Designing a minibinder against a YoeB family toxin

The target is a YoeB family toxin from a type II toxin-antitoxin system of Lactiplantibacillus, possibly a single domain of it.

Target sequence: MIFESLDEIEKLPVKYQVIPYKKVVTKDLPKLDRLNLRSDFDEIVEILRRKPQAHLRHNEKLSGYTSQGQRSMRINQKHRVVFSIGKTEVFIWSAWGHYTKR

Starting binder sequence: KVKLSPAEKRALRKAIAAIDDFFDFYVYPAGGNPSKAVLKAEDEVFERIYALLDALGLEDVLKGDDPDDPDADLNKPATPAEARRASRRWLQ

The two are predicted to dock like this:
């Protein structure tokens, strides 16, 4: 396993445009704000825009949804950022809930 | 097996979502990091709910294919303007 830290990641250049889905912007972020979890979300975005493959925040591939290459990083023990990595974009599909709990 | 009308399915989805919100907004501490005991209790609640839905043949209630859902159009990428307003400058 390659050692990775947030401090090292934040020194990397921005390489990806992070594009959230409308649900994230209109529903998920206000809920994260209400719970004081916005800084955790913002940290994940800083990772995603530089090195979305980084082994931080329990970055893992989602099973059963791999046709679009979706992955997740943990905001806390319940909530996840679900994202996919394109050539020059990272799409955030969701920032609320625990996808595997269903 | 139990059959529900579309309105009953929406009400059931809303009730389950309200339980989930109750844990997030009223049981979890500020910052949203529950104790292991709270997390285990929440998992048990939803395990029992999902087991009940399965026993009743209602496991599809939680699928998001409701054309009357006002949030159905939110499964699209935000415009740059929408993203910038919500995500600060580094989210573009």
């Amino acid at each position: 396993m390659i050692f990775e830290s947030l401090d090292e990641i934040e020194k990397l250049p921005v390489k990806y445009q992070v594009i959230p889905y409308k649900k994230v912007v209109t529903k998920d972020l206000p809920k994260l704000d209400r719970l004081n979890l916005r800084s955790d979300f913002d940290e994940i975005v800083e990772i995603l825009r530089r090195k979305p493959q980084a082994h931080l925040r329990h970055n893992e591939k989602l099973s059963g949804y791999t046709s679009q290459g979706q992955r997740s990083m943990r905001i806390n023990q319940k909530h996840r950022v679900v994202f996919s990595i394109g050539k020059t974009e990272v799409f955030i599909w969701s920032a609320w809930g625990h996808y595997t709990k269903r | 097996k139990v059959k529900l009308s579309p309105a009953e399915k929406r009400a059931l989805r809303k009730a389950i979502a309200a339980i989930d919100d109750f844990f997030d907004f009223y049981v979890y501490p500020a910052g949203g990091n529950p104790s292991k005991a709270v997390l285990k209790a929440e998992d048990e609640v939803f395990e029992r709910i999902y087991a009940l839905l399965d026993a009743l043949g209602l496991e599809d209630v939680l699928k998001g294919d409701d054309p009357d859902d006002p949030d159905a159009d939110l499964n699209k990428p935000a415009t740059p303007a929408e993203a910038r307003r919500a995500s600060r400058r580094w989210l573009q």

All structures and binding effects described here come from computation, not measurement.

1. What do Y50W in the binder's helix 2 and L62Q in helix 3 do to the starting design? Prediction: Computed binding stays about level, so the starting design remains the current lead. Y50 only grazes the target's K101 and R102, and the larger tryptophan finds no lasting contact. Position 62 trades a faint touch on target R102 for one on K101. With so little contact, there is probably little to lose.

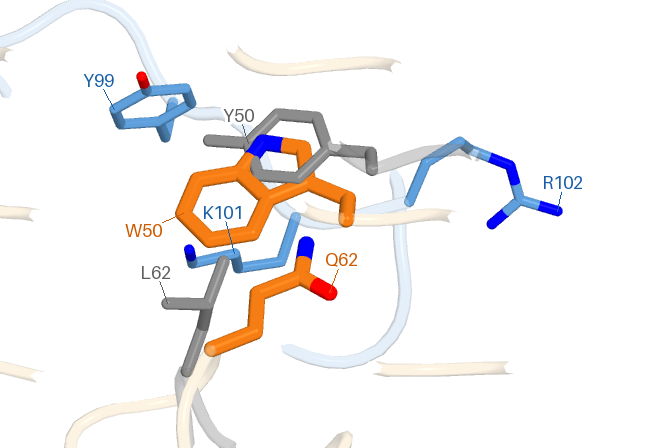
Y50W and L62Q near target Y99, K101 and R102, with old side chains gray, new ones orange and target residues blue. Here and below, any dashes link polar atoms that lie close in one sampled model; only those that persist from model to model count as bonds in the text.

2. How does the binder respond to N33E in a loop together with L62E? Prediction: The pair is predicted to be harmless but no improvement. E33 settles against target N76, which N33 only brushed, and hydrogen-bonds to the backbone of Q77. E62 lies closer against target R102, a natural partner for an acid. These added contacts bring no evident gain.

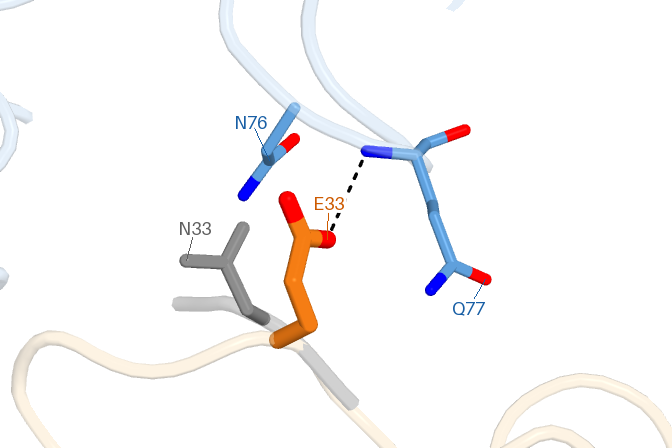
N33E beside target N76 and Q77.

3. What happens with F25L in helix 1 and P77W in a loop? Prediction: Computed binding goes down, and the binder can no longer be placed with confidence. In the current lead, F25 rests against target K31, R34 and L35, and P77 against target Y21 and F91. Leucine may cover too little surface, or tryptophan may be too bulky for the proline's place.

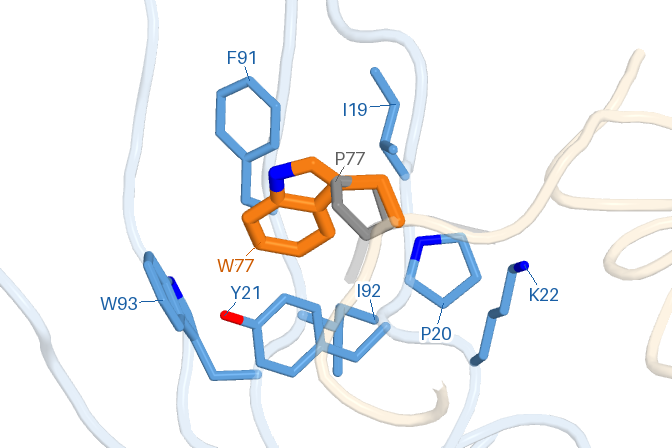
P77W with target P20, Y21 and F91 among its neighbors.

4. What is the effect of N75R in helix 4 with A78L in the following loop? Prediction: Computed binding hardly moves. R75 skims target Y21, as the asparagine did. L78 keeps the alanine's backbone hydrogen bond to target P20 and its contact with P20 and K22. A bond between backbones needs no particular side chain, which may explain the tolerance.

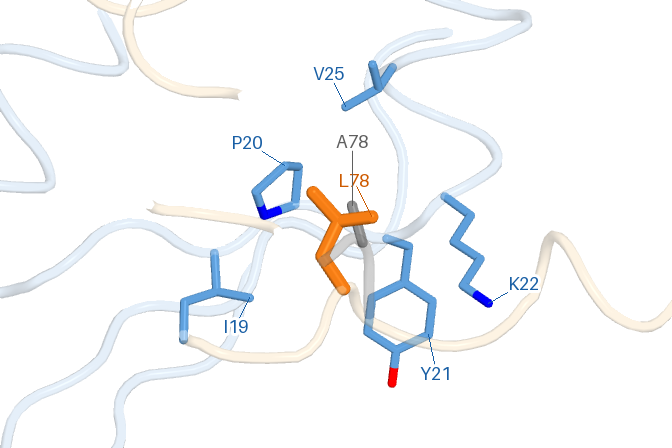
A78L next to target P20, Y21 and K22.

5. How do A83V and A86D, both in helix 5, fare? Prediction: They are expected neither to help nor to hurt. V83 sits against target P20 just as alanine did. D86 forms a salt bridge with target R38, but gives up the alanine's contact with V25 and its backbone hydrogen bond to R38. The gain and losses may cancel.

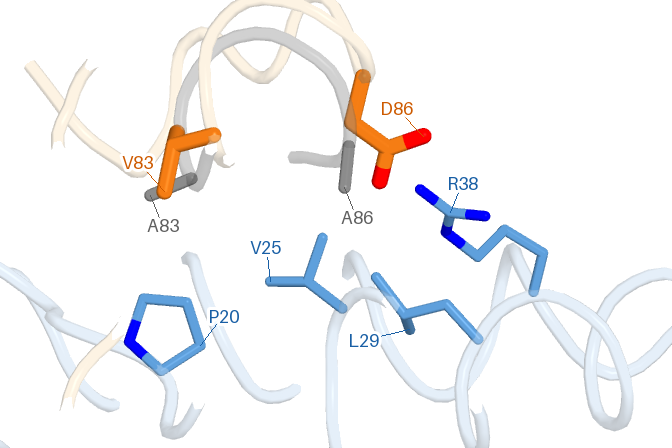
A83V and A86D with target P20, V25, L29 and R38.

6. What comes of D71E in helix 4 plus A78V? Prediction: This combination is computed to be neutral. The longer acid at 71 preserves the salt bridge to target K27, and V78 preserves the backbone bond to target P20 and the contact with P20 and K22. As in trial 4, binder D73 gains a salt bridge to target K22 while binder K76 loses side-chain contact with it.

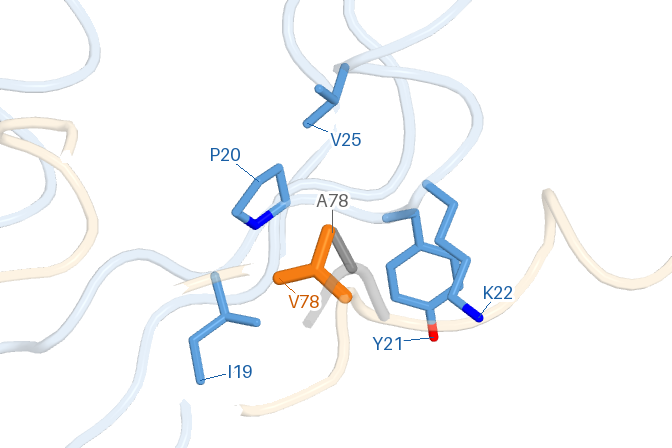
A78V beside target P20, Y21 and K22.

7. What if P77A is combined with E82A in helix 5? Prediction: The pair is predicted to be harmful, and the binding pose becomes uncertain. P77 had nestled against target Y21 and F91, whereas E82 only brushed target K22 and V25. With both a larger and a smaller replacement now accompanying a lost pose, proline's ring and rigidity may matter here, although neither was tested alone.

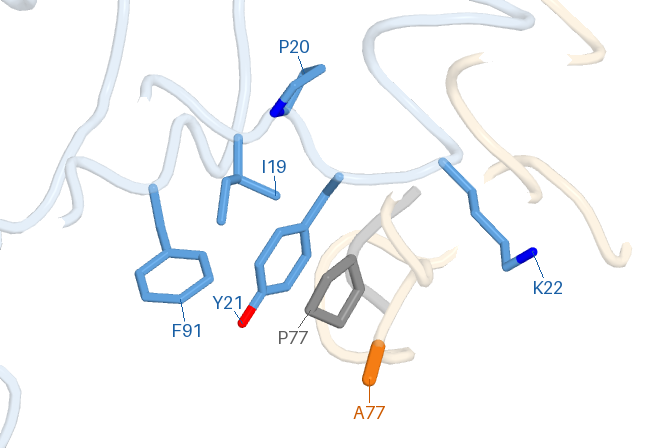
P77A near target Y21 and F91, with the variant superimposed on the earlier design's pose.

8. What follows from D24A in helix 1 and L91G near the binder's C terminus? Prediction: Computed binding goes up, and this variant becomes the current lead. A24 still lies against target K78 and W96, but lacks the aspartate's salt bridge to K78 and hydrogen bond to H79. Binder D20 and D21 now hydrogen-bond to target W96, and D73 pairs with target K22. Position 91 has no stable contact before or after. A small nonpolar side chain may let helix 1 sit better against W96, though either mutation could be responsible.

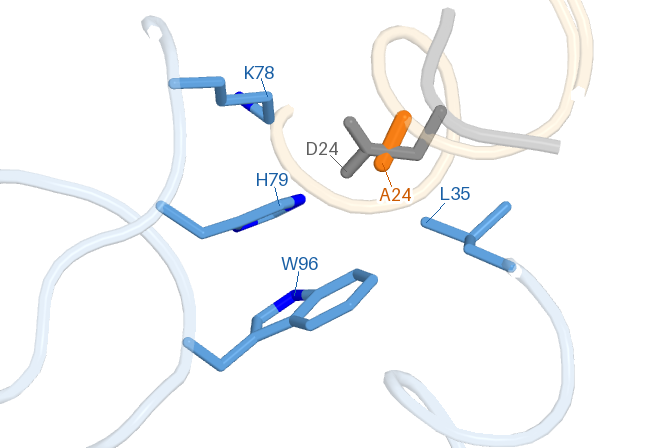
D24A among target L35, K78, H79 and W96.

9. What do D73N in helix 4 and E82P do? Prediction: They are expected to hurt badly, and no reliable pose emerges. In the current lead, D73 and E82 both lie against target K22, with D73 forming a salt bridge. The mutations strip negative charge from around that lysine, and proline may also distort helix 5.

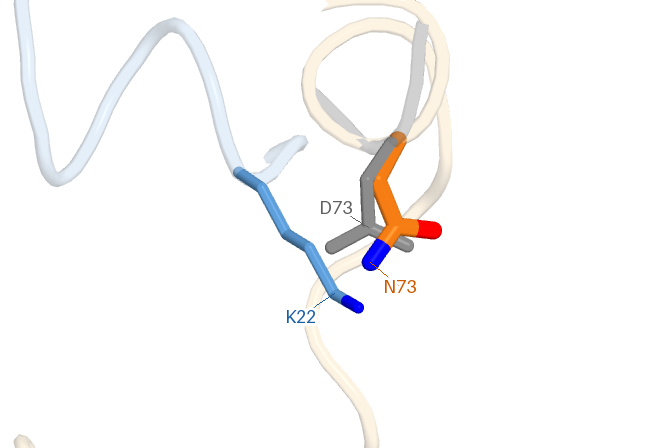
D73N with target K22.

10. How does L39N in helix 2 fare alongside E59V in helix 3? Prediction: Computed binding is essentially unchanged, and the current lead stays. N39 keeps only a trace of the leucine's contact with target Q77, while V59 reaches target Y65, a contact the glutamate lacked. Binder N33 gains a hydrogen bond to the Q77 backbone, and binder D20 loses its bond to target W96. These exchanges may offset one another.

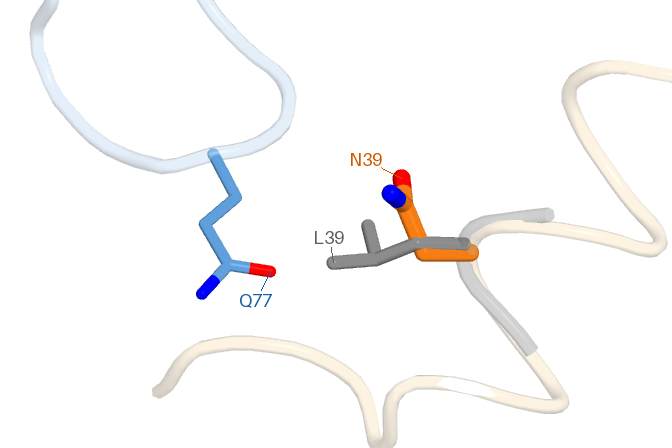
L39N beside target Q77.

11. What is the result of A17E in helix 1 with W90F in the C-terminal loop? Prediction: The pair is computed to be favorable and is carried forward. Position 17 makes no lasting contact as either residue. F90 occupies the same hydrophobic patch as the tryptophan, target P20, L29, F41 and V45, and also reaches V18. Binder R89 now lies against target D42 and V45. The smaller ring plausibly fits better, though its effect is not isolated. The gain comes despite binder K14 approaching the like-charged target K27.

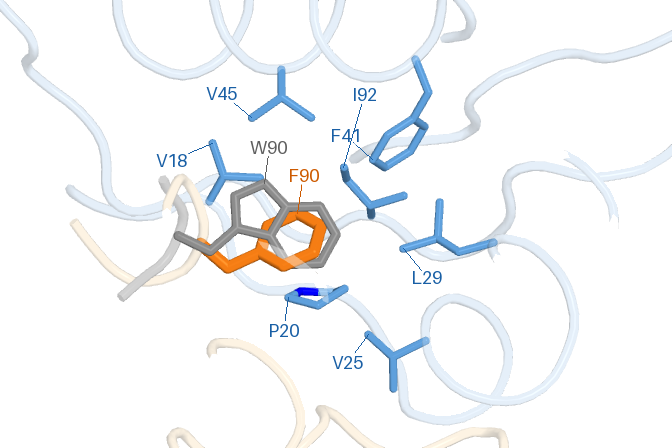
W90F with target V18, P20, L29, F41 and V45.

12. What happens when D21H in helix 1 joins D54E in helix 2? Prediction: Computed binding goes down. D21 had a salt bridge to target K31 and a hydrogen bond to W96, and histidine keeps neither. Position 54 stays clear of the target. Binder A24 and P34 also slip away from target K78 and Q77, respectively, so the cost may involve a wider shift in this lead's interface.

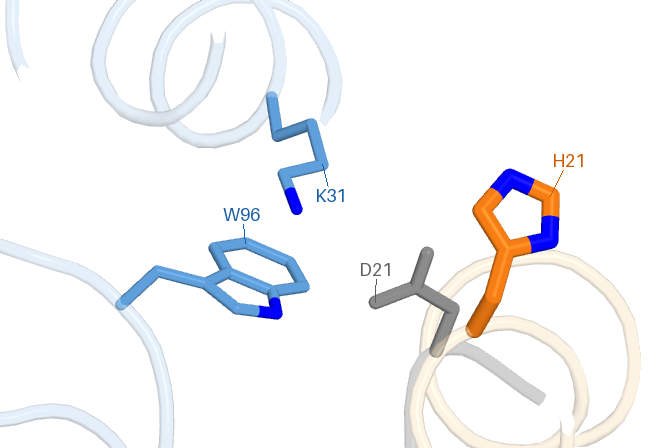
D21H with target K31 and W96.

13. And if D21H is paired with K63I in helix 3? Prediction: This variant is predicted to be harmful too. H21 merely grazes target R34 in place of the aspartate's bonds to K31 and W96, and position 63 has no firm contact either way. The same A24 and P34 contacts disappear, along with binder D20's salt bridge to target K78. As the shared mutation, D21H is the likelier cause in this background.

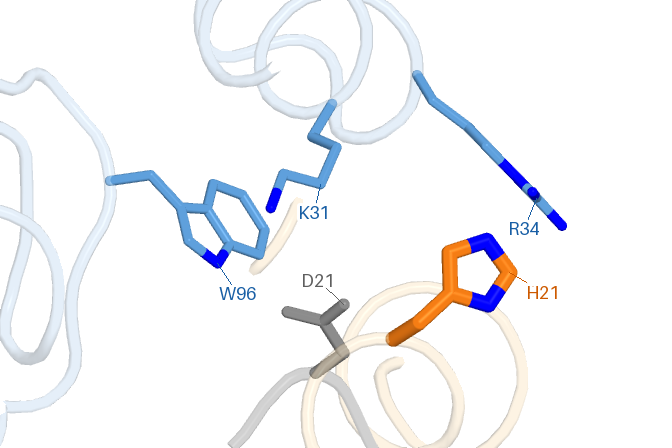
D21H near target K31, R34 and W96.

14. What do Y28D in a loop and K36P in helix 2 bring? Prediction: They are expected to help, and the variant takes over as the current lead. Y28 rested against target K78, which D28 only brushes, and position 36 stays off the target. Binder L39 now meets K78 and binder D43 hydrogen-bonds to target H98. Binder D20 trades K78 for a bond to target W96, which binder D21 releases. An acid may suit this basic surface, and proline may steady the start of the helix, but the contacts do not clearly explain the gain.

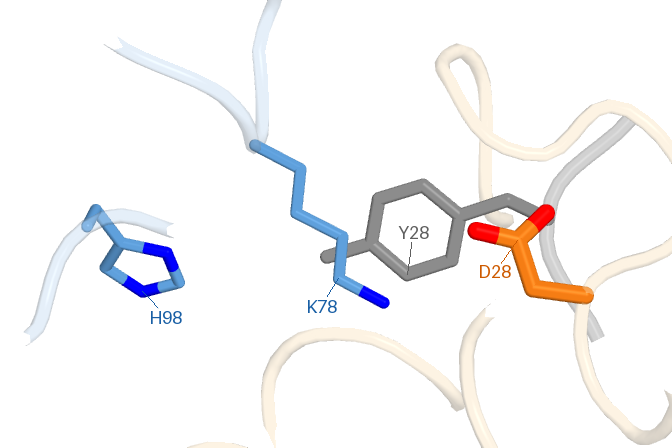
Y28D near target K78 and H98.

15. How does the binder take F25P with E82Q? Prediction: Computed binding goes down steeply. F25 covered target K31, R34, L35 and W96, and proline holds none of them. Q82 only skims target K22, where the glutamate sat closely. Binder L39 also loses target K78, and binder D43 its bond to target Y99. Removing the aromatic ring and putting proline in a helix probably both cost something, and the lost charge at 82 may add to it.

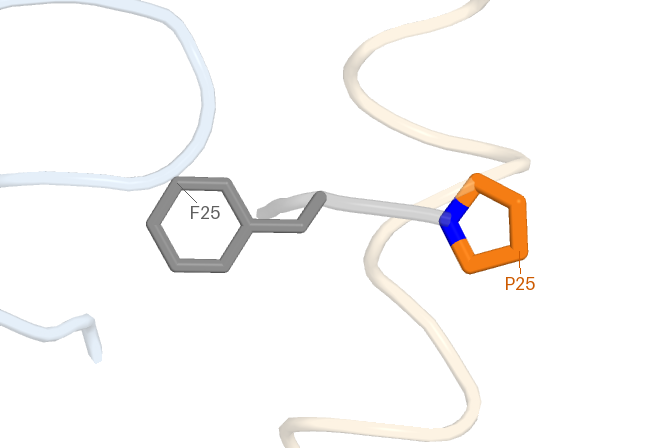
F25P, with the old binder superimposed on the new pose.

16. What about G31H in a loop with D43V in helix 2? Prediction: The pair is computed to be unfavorable. Position 31 stays marginal, with histidine just brushing target L35. D43 hydrogen-bonded to target H98 and Y99 and lay against Y99, whereas valine, whose side chain cannot form such bonds, loses contact. That is a plausible cause, though the loop may also need glycine's flexibility.

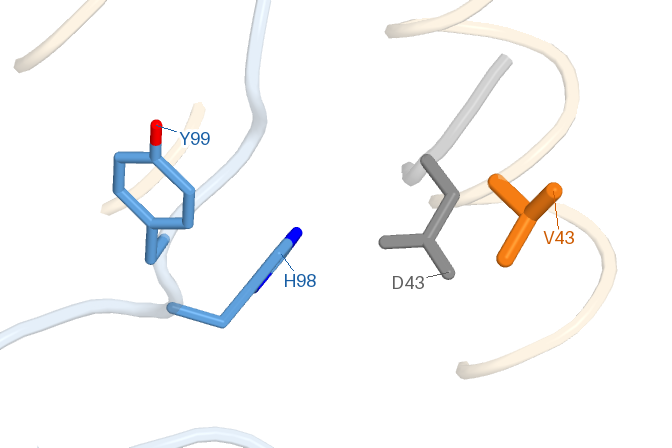
D43V with target H98 and Y99.

17. What is the effect of G31W together with E82Q? Prediction: These mutations are expected to hurt. W31 loses even the glycine's light touch on target L35 and N76, and neighboring binder G32 loses its backbone hydrogen bond to N76. Q82 again loosens from target K22. A bulky residue may reshape the loop, but its effect cannot be separated from that of the missing acid.

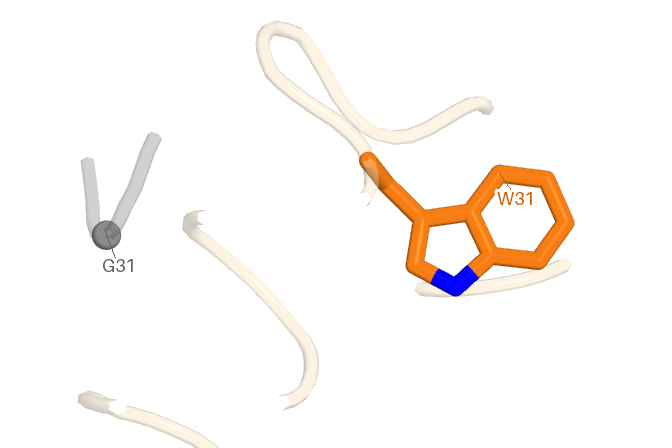
G31W, with the old binder superimposed on the new pose.

18. What happens when D21H is combined with D73E? Prediction: Computed binding goes up, making this variant the current lead. H21 gives up the salt bridge to target K31 and just grazes R34. E73 keeps the aspartate's contact and salt bridge with target K22, while binder N33 settles against target N76 and hydrogen-bonds to the Q77 backbone. The longer acid may reach K22 more comfortably. D21H may also cost less than in trials 12 and 13, since D21 had already lost its bond to target W96.

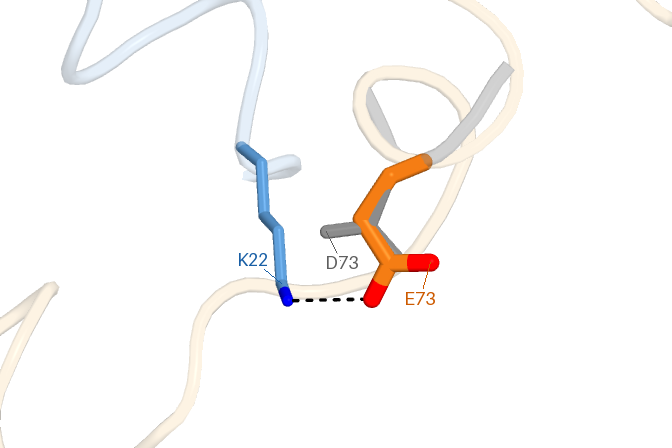
D73E beside target K22.

The design from trial 18 is the best overall, with predicted binding far above the start's and a confidently modelled interface. It carries A17E, D21H, D24A, Y28D, K36P, D73E, W90F and L91G.

Final binder sequence: KVKLSPAEKRALRKAIEAIDHFFAFYVDPAGGNPSPAVLKAEDEVFERIYALLDALGLEDVLKGDDPDDPDAELNKPATPAEARRASRRFGQ

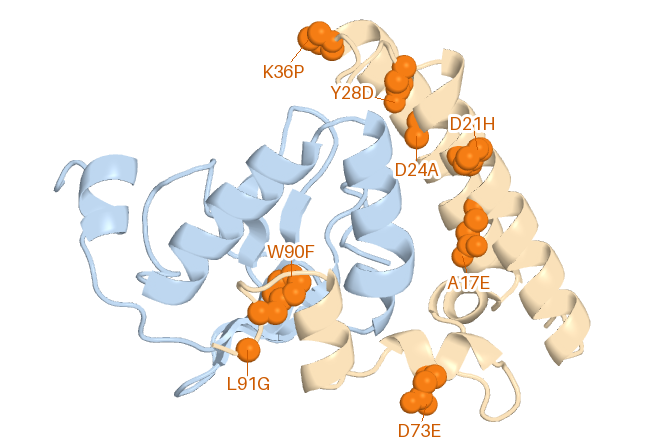
The final complex, with the target pale blue, the binder pale orange and side chains that differ from the start as orange spheres.

What does this target want from a binder? The predictions favor nonpolar anchors surrounded by acids, with the caution that every mutation was tested in a pair. The anchors are binder F25 against target K31, R34, L35 and W96, with a small A24 beside it; P77 against target Y21 and F91; and F90 in the patch of target V18, P20, L29, F41 and V45. Backbone hydrogen bonds from binder L74, K76, A78 and G91 to target K23, K22, P20 and V18, respectively, fasten this side of the interface, and position 78 accepts alanine, valine or leucine.

Acids are favored at binder 73 and 82 around target K22, and at 43 for hydrogen bonds to target H98 and Y99. In the final model, binder D28 and E42 pair with target K78, while binder R89 meets the target's acidic D42 and E46. Not every salt bridge is needed, as those from binder 21 and 24 were shed in variants predicted to be better. The predictions argue against replacing F25 or P77, removing the acids at 43, 73 or 82, putting bulky residues at 31, and placing proline at helical positions 25 or 82.